Q: How does an antibody grip a site where strand backbone, greasy side chains and charges of both signs lie close together? The target is a bacterial VOC family protein.

The target sequence is: MFDNRKRYLKRGDTMLKSTVPYLFFNGQCKDALAFYSKVLNGEIKDTMTYGEANESVADDPNRIIHAQLEVDGNLFMLSDIPKDDDTMLQDRNVYICFRI

The starting antibody Fv, numbered sequentially along each chain, is: VH: QVQLVQSGAEVKKPGSSVKVSCKASGGTLSGYAVGWVRQAPGQGLEWVGSVLEVLRLRNYARKFQGRVTITADKSSNIAYMELTSLRFEDTAVYYCARGGESATSGVIIIGNYGTVVWGQGTTVTVSS VL: QSALTQPPSASGSPGQSVTISCTGTYNDVFKYGYVSWYQQHAGKVPKLMIFEDSERPSGVPDRFSGSKSGNTASLTVSGLQAEDEADYYCSSALYGFRALVFGGGTKLTVL

Modelled complex:
């Protein structure tokens, strides 16, 4: 059982509020959303394209600037990088997003 | 304590370009989101765009489509905003800001927005 | 055409309370971000007054308070003082921190 006195002994100003996997794609985000939603029985919570948000940076306005998938109360964020740039996704297409 | 110092005022003709710099001291721009906000005389604050350079994520407000480029150079600790094809209505004070968002090897940090730091502003005047 | 709407003006007498609203132009405008409020006196740079909907930076008096419910955020200034006369802007991140938007601003007059 945690001691309530620890609430008065904050370990600094930073408190972890959430953790969310963030998946990055190079134009395949829409297909990935459909696949993960089907396979995991997930709910697509939101989807916004670059064309709907900010058209000036993306090669294809249909690329996804931001989307969310919820699977049994677990949140995932998904996005396409705005341009075909293999060096960003070379070794990494999954980031852990910490909100503090 | 991080401070952002911007380049000096600019007077430009219509159709030309301006490049405003934003240098951090007492801290780093590396890995952080850098944004630009402008304010025309007598008008409100307007987001121009931002970059999280480590992820090559660049987002520009629709109204600046095709005319704005925002970059950050980690080696010099300087961010830049370049606005091309200048118009009279681009006359404004341009502010840089270091956002609370940062990224590194496999991690994105969305920090609290109380850590956002603003530069002093750069006046850009477009006149003929 | 901002995604956030503020009244263009507000006023109150010294000692009174005034609430400035910030409303999304579509539902769920705030789902990915927290609201911040900025104060700007004429000729000065904007100053952060509220972040993360209701938090005050160090040095901001507690008579400035923020709240958010659904699609509307509010800044309340209680115990109005002459120096509170300024323009006030709300802002929010959109699309999972991929965009930032400001309201049009509210000019607060202290009568």
């Amino acid at each position: 059982m945690f001691d309530n006195r620890k609430r008065y002994l904050k370990r600094g100003d930073t408190m972890l509020k959430s953790t969310v996997p963030y998946l990055f794609f190079n134009g395949q985000c829409k297909d990935a959303l459909a696949f993960y939603s089907k396979v995991l029985n997930g709910e697509i919570k939101d989807t916004m394209t670059y064309g709907e948000a900010n058209e000036s940076v993306a090669d294809d306005p249909n690329r996804i600037i931001h989307a969310q998938l919820e699977v049994d109360g677990n949140l995932f964020m998904l996005s396409d990088i705005p341009k075909d740039d293999d060096t960003m996704l070379q070794d990494r297409n999954v980031y852990i997003c910490f909100r503090i | 304590q991080v401070q952002l110092v911007q380049s000096g005022a600019e007077v430009k003709k219509p159709g030309s370009s301006v490049k405003v710099s934003c240098k951090a001291s007492g801290g780093t721009l590396s890995g952080y989101a850098v944004g630009w906000v402008r304010q025309a005389p007598g008008q409100g604050l307007e987001w121009v765009g931002s970059v999280l350079e480590v992820l090559r994520l660049r987002n520009y407000a629709r109204k600046f489509q095709g005319r704005v480029t925002i970059t950050a150079d980690k080696s010099s600790n300087i961010a830049y905003m370049e606005l091309t094809s200048l118009r009279f209505e681009d006359t404004a004070v341009y502010y840089c800001a270091r956002g609370g968002e940062s990224a590194t090897s496999g991690v994105i940090i969305i920090g609290n927005y109380g850590t956002v730091v603003w530069g002093q502003g750069t006046t850009v005047t477009v006149s003929s | 055409q901002s995604a956030l709407t503020q009244p263009p003006s507000a006023s109150g007498s010294p000692g009174q309370s005034v609430t400035i609203s910030c409303t999304g132009t579509y539902n769920d405008v705030f789902k990915y971000g927290y609201v911040s409020w900025y104060q700007q006196h004429a000729g000065k740079v904007p100053k952060l007054m509220i972040f993360e909907d209701s938090e005050r930076p160090s040095g901001v008096p507690d008579r400035f308070s923020g709240s958010k419910s659904g699609n509307t955020a509010s800044l309340t200034v209680s115990g109005l003082q002459a120096e509170d006369e300024a323009d006030y802007y709300c802002s929010s991140a959109l699309y999972g921190f991929r965009a930032l938007v400001f309201g049009g601003g509210t000019k607060l007059t202290v009568l």

A: It has to satisfy hydrogen bonds, shape and charge at once. At the start, heavy-chain CDR-H3 pairs like an extra strand with the backbone of target I96, F98 and I100, while the light chain meets the neighboring surface. All structures and binding changes here are computed predictions, not measurements.

Q: What does heavy-chain G106A/G111D do?

A: G106 shares a backbone hydrogen bond with target I96, and G111 grazes target I100. The pair is predicted to destabilize the complex, so the parent sequence stays. The mutant has no reliable modelled pose, which leaves no contacts to show which change is responsible.

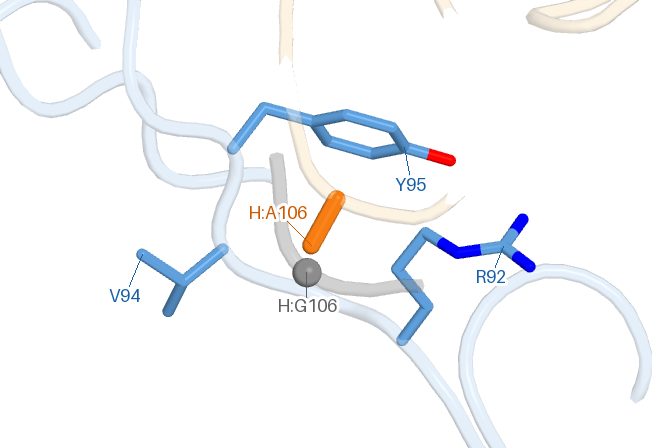
Heavy-chain G106A is shown near target R92, V94 and Y95, with the old side chain gray, the new one orange and target residues blue. Dashes in these pictures mark polar contacts in a single prediction; the text goes by what most predictions agree on, which may be fewer bonds.

Q: And light-chain E52K?

A: E52, in CDR-L2, forms a salt bridge with target K17. Reversing its charge is predicted to stabilize the complex, and this becomes the parent sequence. The pose shifts, and K52 hydrogen-bonds to the backbone of target I100. Lysine's long donor side chain may help anchor the end of the paired strand, outweighing the lost salt bridge.

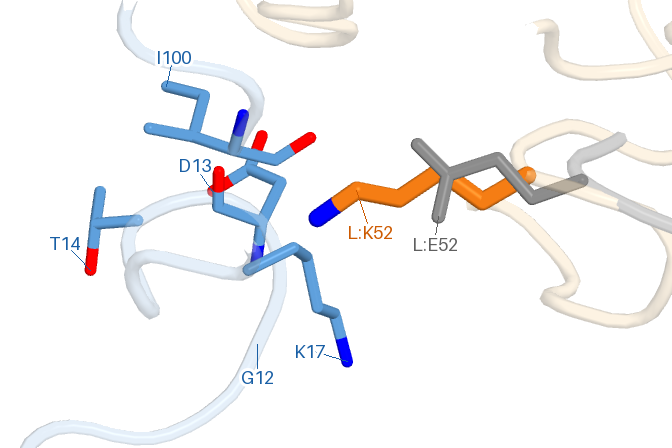
Light-chain E52K is shown with target G12, D13, T14, K17 and I100.

Q: What about heavy-chain S105G/G106A?

A: S105 now only brushes target R92, and G106 bonds to the target I96 backbone. Together the changes are predicted to stabilize the complex, and both are kept. A106 retains the bond and rests against target R92, while G105 lightly touches target R92 and Y95. In the shifted pose, light-chain D28 gains a salt bridge with target K45. Glycine may supply flexibility while alanine adds contact, but neither earns separate credit. Alanine is evidently tolerated here, which casts some suspicion on the earlier heavy-chain G111D.

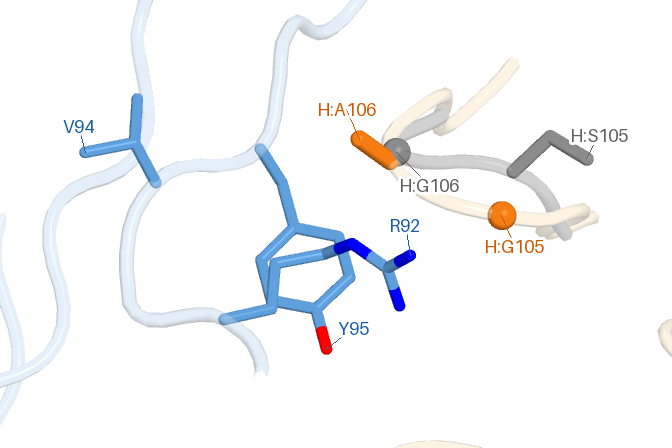
Heavy-chain S105G/G106A is shown beside target R92, V94 and Y95.

Q: How does heavy-chain I110V with light-chain Y34L fare?

A: I110 lies against target C97 and R99 and bonds to the backbone of target F98 and I100. Y34 also hydrogen-bonds to that I100 backbone. The prediction is that this mutant destabilizes the complex, and it is dropped. V110 keeps its backbone bonds but loses target R99, which L34 only grazes. Leucine has no hydroxyl to replace tyrosine's bond, so either loss could matter.

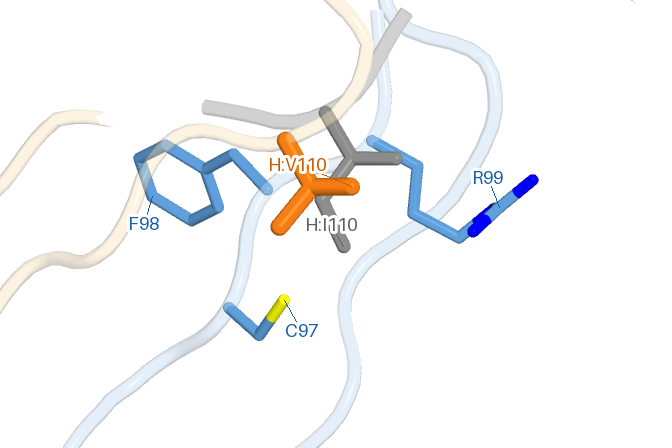
Heavy-chain I110V is shown with target C97, F98 and R99.

Q: What happens with heavy-chain L55G and light-chain K31H?

A: L55, in CDR-H2, contacts target Y95. K31, in CDR-L1, forms a salt bridge with target E70 while sitting near the like-charged target K45. The combination is predicted to destabilize the complex and is set aside. G55 has no lasting contact, and H31 hydrogen-bonds to target Q68 instead. Light-chain D28 also loses its salt bridge. Giving up both hydrophobic cover and charge pairing probably costs more than the new bond returns.

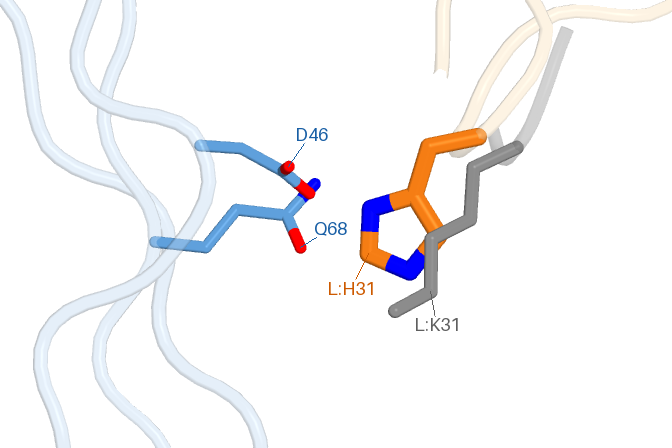
Light-chain K31H is shown with target D46 and Q68, the old binder overlaid on the new pose.

Q: Suppose light-chain K52E restores the glutamate?

A: K52 bonds to the target I100 backbone, though it lies near positive target K10. Reverting is predicted to destabilize the complex greatly, so lysine stays. E52 regains target K17, but the pose moves and the light chain loses its D28 salt bridge and its Y34 and G96 hydrogen bonds. Both directions of the swap thus favor lysine, perhaps because it supports a pose with better contacts elsewhere.

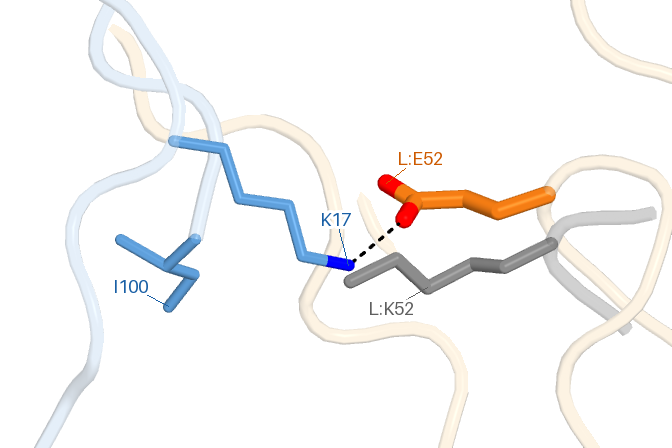
Light-chain K52E is shown with target K17 and I100, the old binder overlaid on the new pose.

Q: What does heavy-chain G31D do?

A: G31, in CDR-H1, has no persistent target contact. Aspartate is predicted to stabilize the complex and joins the parent sequence. D31 makes no steady contact either. As the pose adjusts, light-chain R98 settles against target I65 and heavy-chain Q65 loses a hydrogen bond. These contacts do not clearly explain the gain.

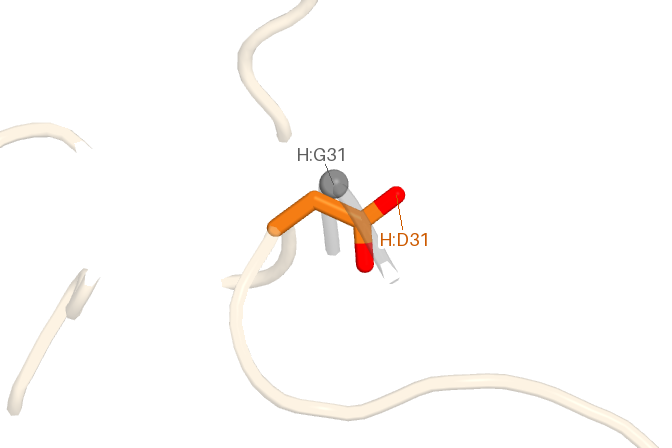
Heavy-chain G31D is shown, with no target residue close enough to draw.

Q: And heavy-chain G105V with light-chain E55D?

A: The G105 backbone now hydrogen-bonds to target R92, and E55 skims target R11. A large destabilization of the complex is predicted, and neither change is kept. V105 loses the bond and merely brushes target R92, while D55 grazes target G12. Branched valine may restrict a backbone shape that glycine allows, although the two changes are not separated.

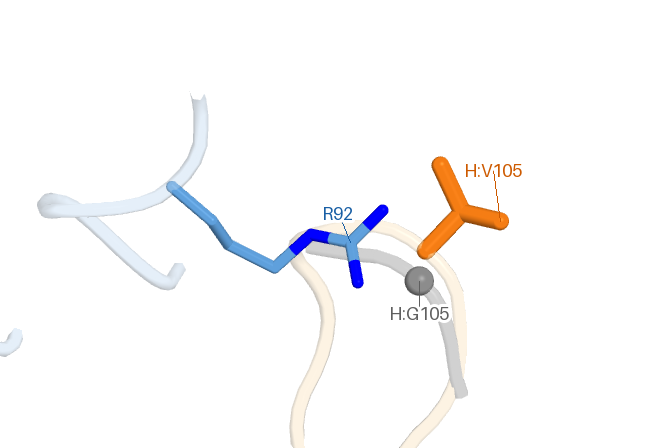
Heavy-chain G105V is shown next to target R92.

Q: What about heavy-chain I108Y with light-chain F51L?

A: I108 nestles against target Y95 and C97 and bonds to the backbone of target I96 and F98. F51, in the framework, makes no stable contact. This mutant is predicted to destabilize the complex severely and is discarded. No dependable pose emerges. Tyrosine may be too bulky for the middle of the paired strand, but an indirect effect of the framework change remains possible.

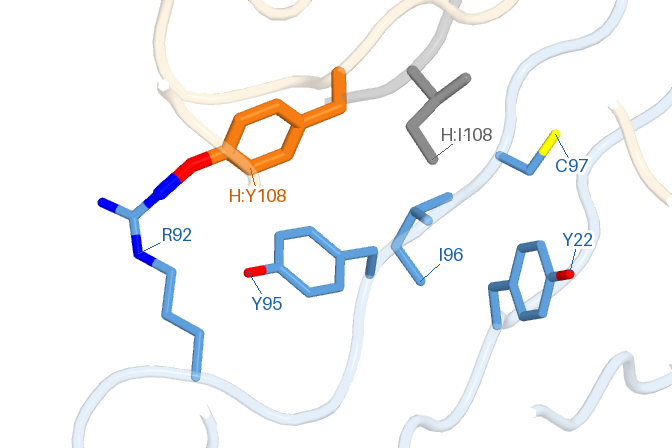
Heavy-chain I108Y is shown among target Y22, R92, Y95, I96 and C97.

Q: How does heavy-chain I110V behave alone?

A: I110 still contacts target C97 and R99 alongside its backbone bonds. By itself, valine is predicted to destabilize the complex, so isoleucine remains. V110 preserves the backbone bonds and target R99 but loses target C97, and light-chain R98 loses its bond to the target I65 backbone. In both mutants containing it, valine holds only one of isoleucine's side-chain partners, suggesting it is too short to span them.

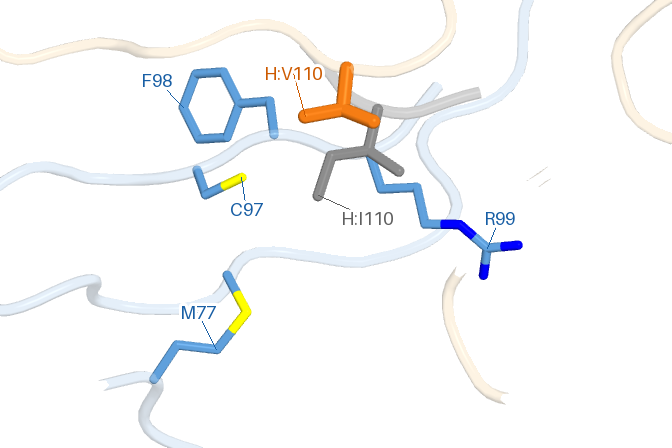
Heavy-chain I110V is shown with target M77, C97, F98 and R99.

Q: What does light-chain R98W do?

A: R98, in CDR-L3, hydrogen-bonds to target Y22 and the target I65 backbone, and leans on target I65 and H66. Tryptophan is predicted to destabilize the complex sharply and is not adopted. W98 only just reaches target H66, and light-chain Y95 loses target M48 and H66. A new salt bridge from heavy-chain R58 to target E55 does not compensate. A rigid ring probably cannot replace arginine's flexible reach and multiple donors.

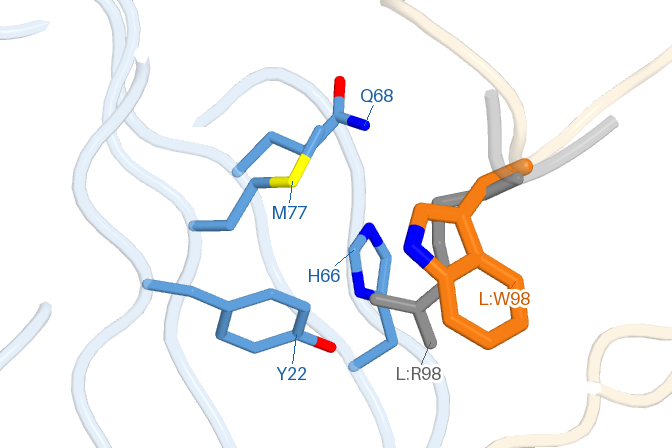
Light-chain R98W is shown with target Y22, H66, Q68 and M77, the old binder overlaid on the new pose.

Q: And heavy-chain A106S with light-chain Y95F?

A: A106 touches target R92 and bonds to the target I96 backbone. Light-chain Y95 covers target D46, M48 and H66, its backbone bonding to H66. These changes are predicted to destabilize the complex, leaving the parent sequence as it is. S106 keeps its backbone bond but loses target R92. F95 loses target M48, and its backbone bond moves to target Q68. Reduced packing at either position could account for the result.

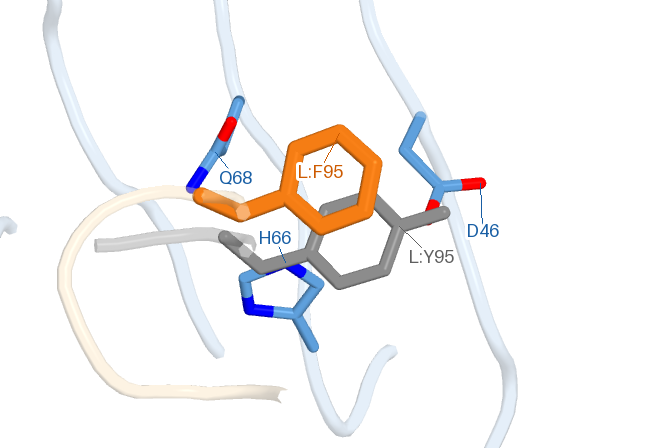
Light-chain Y95F is shown with target D46, H66 and Q68, the old binder overlaid on the new pose.

Q: What happens with heavy-chain G99L and light-chain A99F?

A: Both sit in CDR3 loops, and neither steadily touches the target. The larger pair is predicted to stabilize the complex and is carried forward. Heavy-chain L99 still has no steady contact, light-chain F99 brushes target A53 and I65, and light-chain R98 stops packing against target I65. The added bulk might brace the loops, but the contacts explain little.

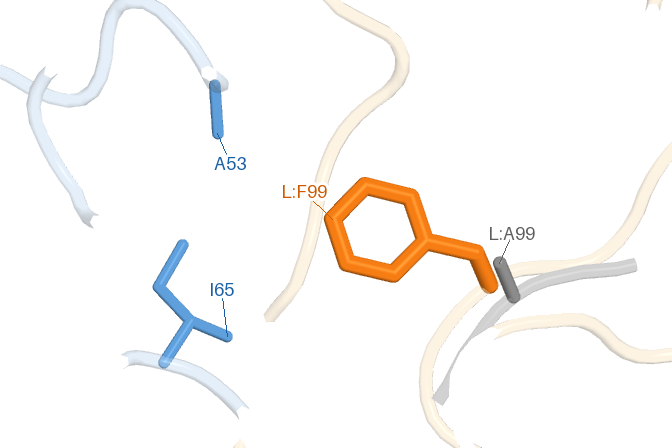
Light-chain A99F is shown near target A53 and I65.

Q: What about heavy-chain I109E?

A: I109 sits against target L9, F98 and I100. Glutamate here is predicted to destabilize the complex, and the parent sequence is retained. Of those partners, E109 keeps only I100, though light-chain R98 gains a bond to target S79. A carboxylate likely suits this greasy patch poorly, since it must shed water without gaining a charged partner.

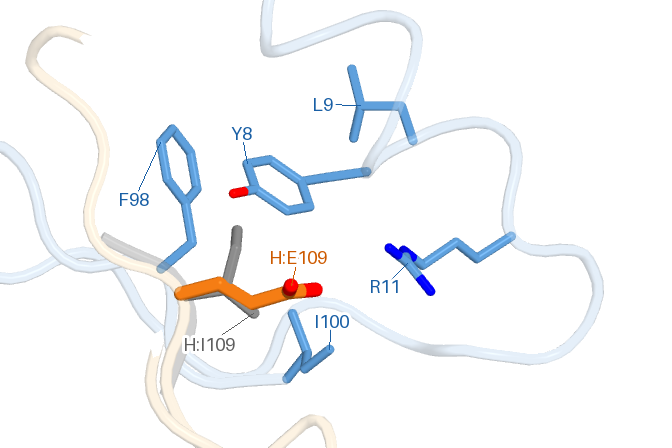
Heavy-chain I109E is shown with target Y8, L9, R11, F98 and I100.

Q: How does light-chain Y32P fare?

A: Y32 hydrogen-bonds to target E70 and lies against it and target L75. Proline is predicted to leave the stability of the complex about the same, so the parent sequence keeps tyrosine. P32 contacts target L75 and M77, and its backbone bonds to target R99. These and new contacts elsewhere plausibly offset the loss of target E70.

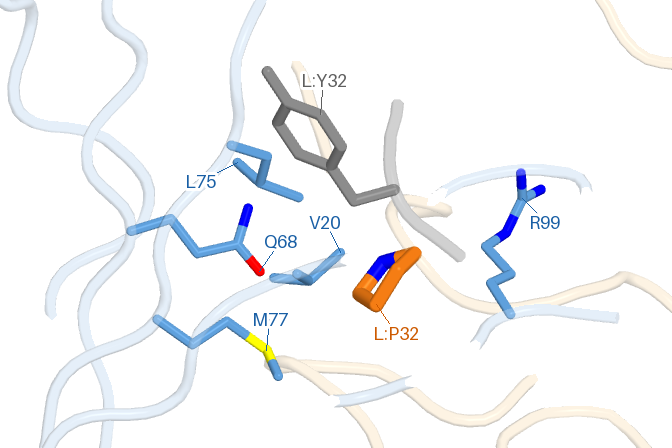
Light-chain Y32P is shown with target V20, Q68, L75, M77 and R99, the old binder overlaid on the new pose.

Q: And heavy-chain I108M/I110L?

A: I108 contacts target Y95 and C97, I110 contacts target C97 and R99, and both pair with the target backbone. The mutant is predicted to destabilize the complex and is rejected. All those contacts survive, and M108 even reaches target Y22, so lost contacts are no explanation. Isoleucine's branching near the backbone favors strand geometry, which methionine and leucine may hold less well.

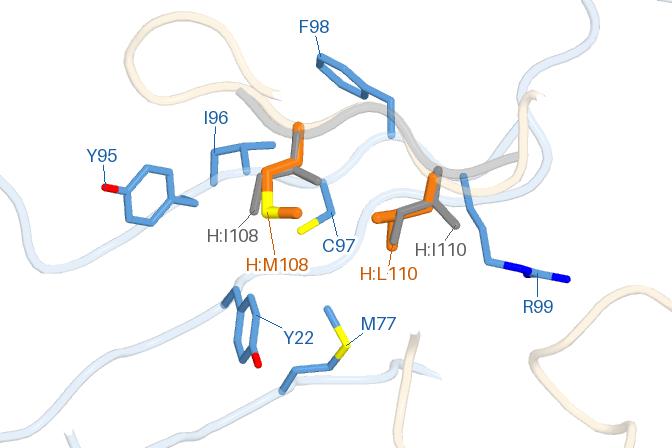
Heavy-chain I108M/I110L is shown with target Y22, M77, Y95, I96, C97, F98 and R99.

Q: Which design comes out best overall?

A: It carries heavy-chain G31D/G99L/S105G/G106A and light-chain E52K/A99F. Relative to the start, it is predicted to stabilize the complex greatly, with a confidently modelled interface.

Its sequence is: VH: QVQLVQSGAEVKKPGSSVKVSCKASGGTLSDYAVGWVRQAPGQGLEWVGSVLEVLRLRNYARKFQGRVTITADKSSNIAYMELTSLRFEDTAVYYCARLGESATGAVIIIGNYGTVVWGQGTTVTVSS VL: QSALTQPPSASGSPGQSVTISCTGTYNDVFKYGYVSWYQQHAGKVPKLMIFKDSERPSGVPDRFSGSKSGNTASLTVSGLQAEDEADYYCSSALYGFRFLVFGGGTKLTVL

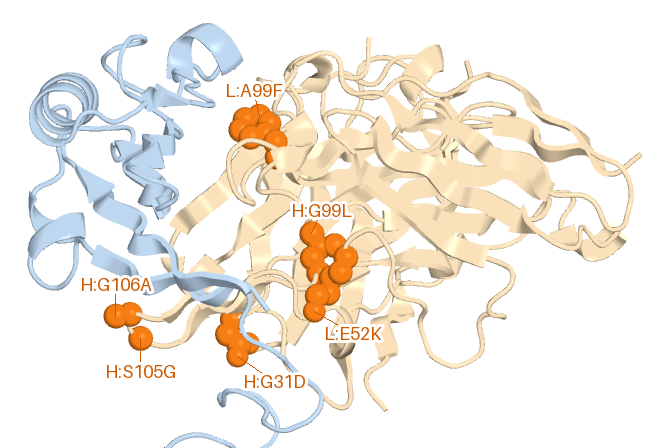
The whole final complex is shown with the target pale blue, the binder pale orange and side chains that differ from the start as orange spheres.

Q: What does this target want from a binder?

A: The predictions favor a heavy-chain strand paired with target I96, F98 and I100. Small G105 and A106 lead into it, and isoleucines at 108, 109 and 110 cover the target surface on both faces. From the light chain, they favor hydrogen-bond donors: K52 and probably Y34 toward the target I100 backbone, and R98 toward target Y22 and I65. Light-chain D28 and K31 complement target K45 and E70, light-chain Y95 covers target M48 and H66, and light-chain position 32 accepts tyrosine or proline.

They disfavor glutamate at heavy-chain 109 or light-chain 52, valine at heavy-chain 110 and tryptophan at light-chain 98. Bulk at heavy-chain 105 or 108 and loss of heavy-chain L55 also look risky, though those changes appear only in pairs.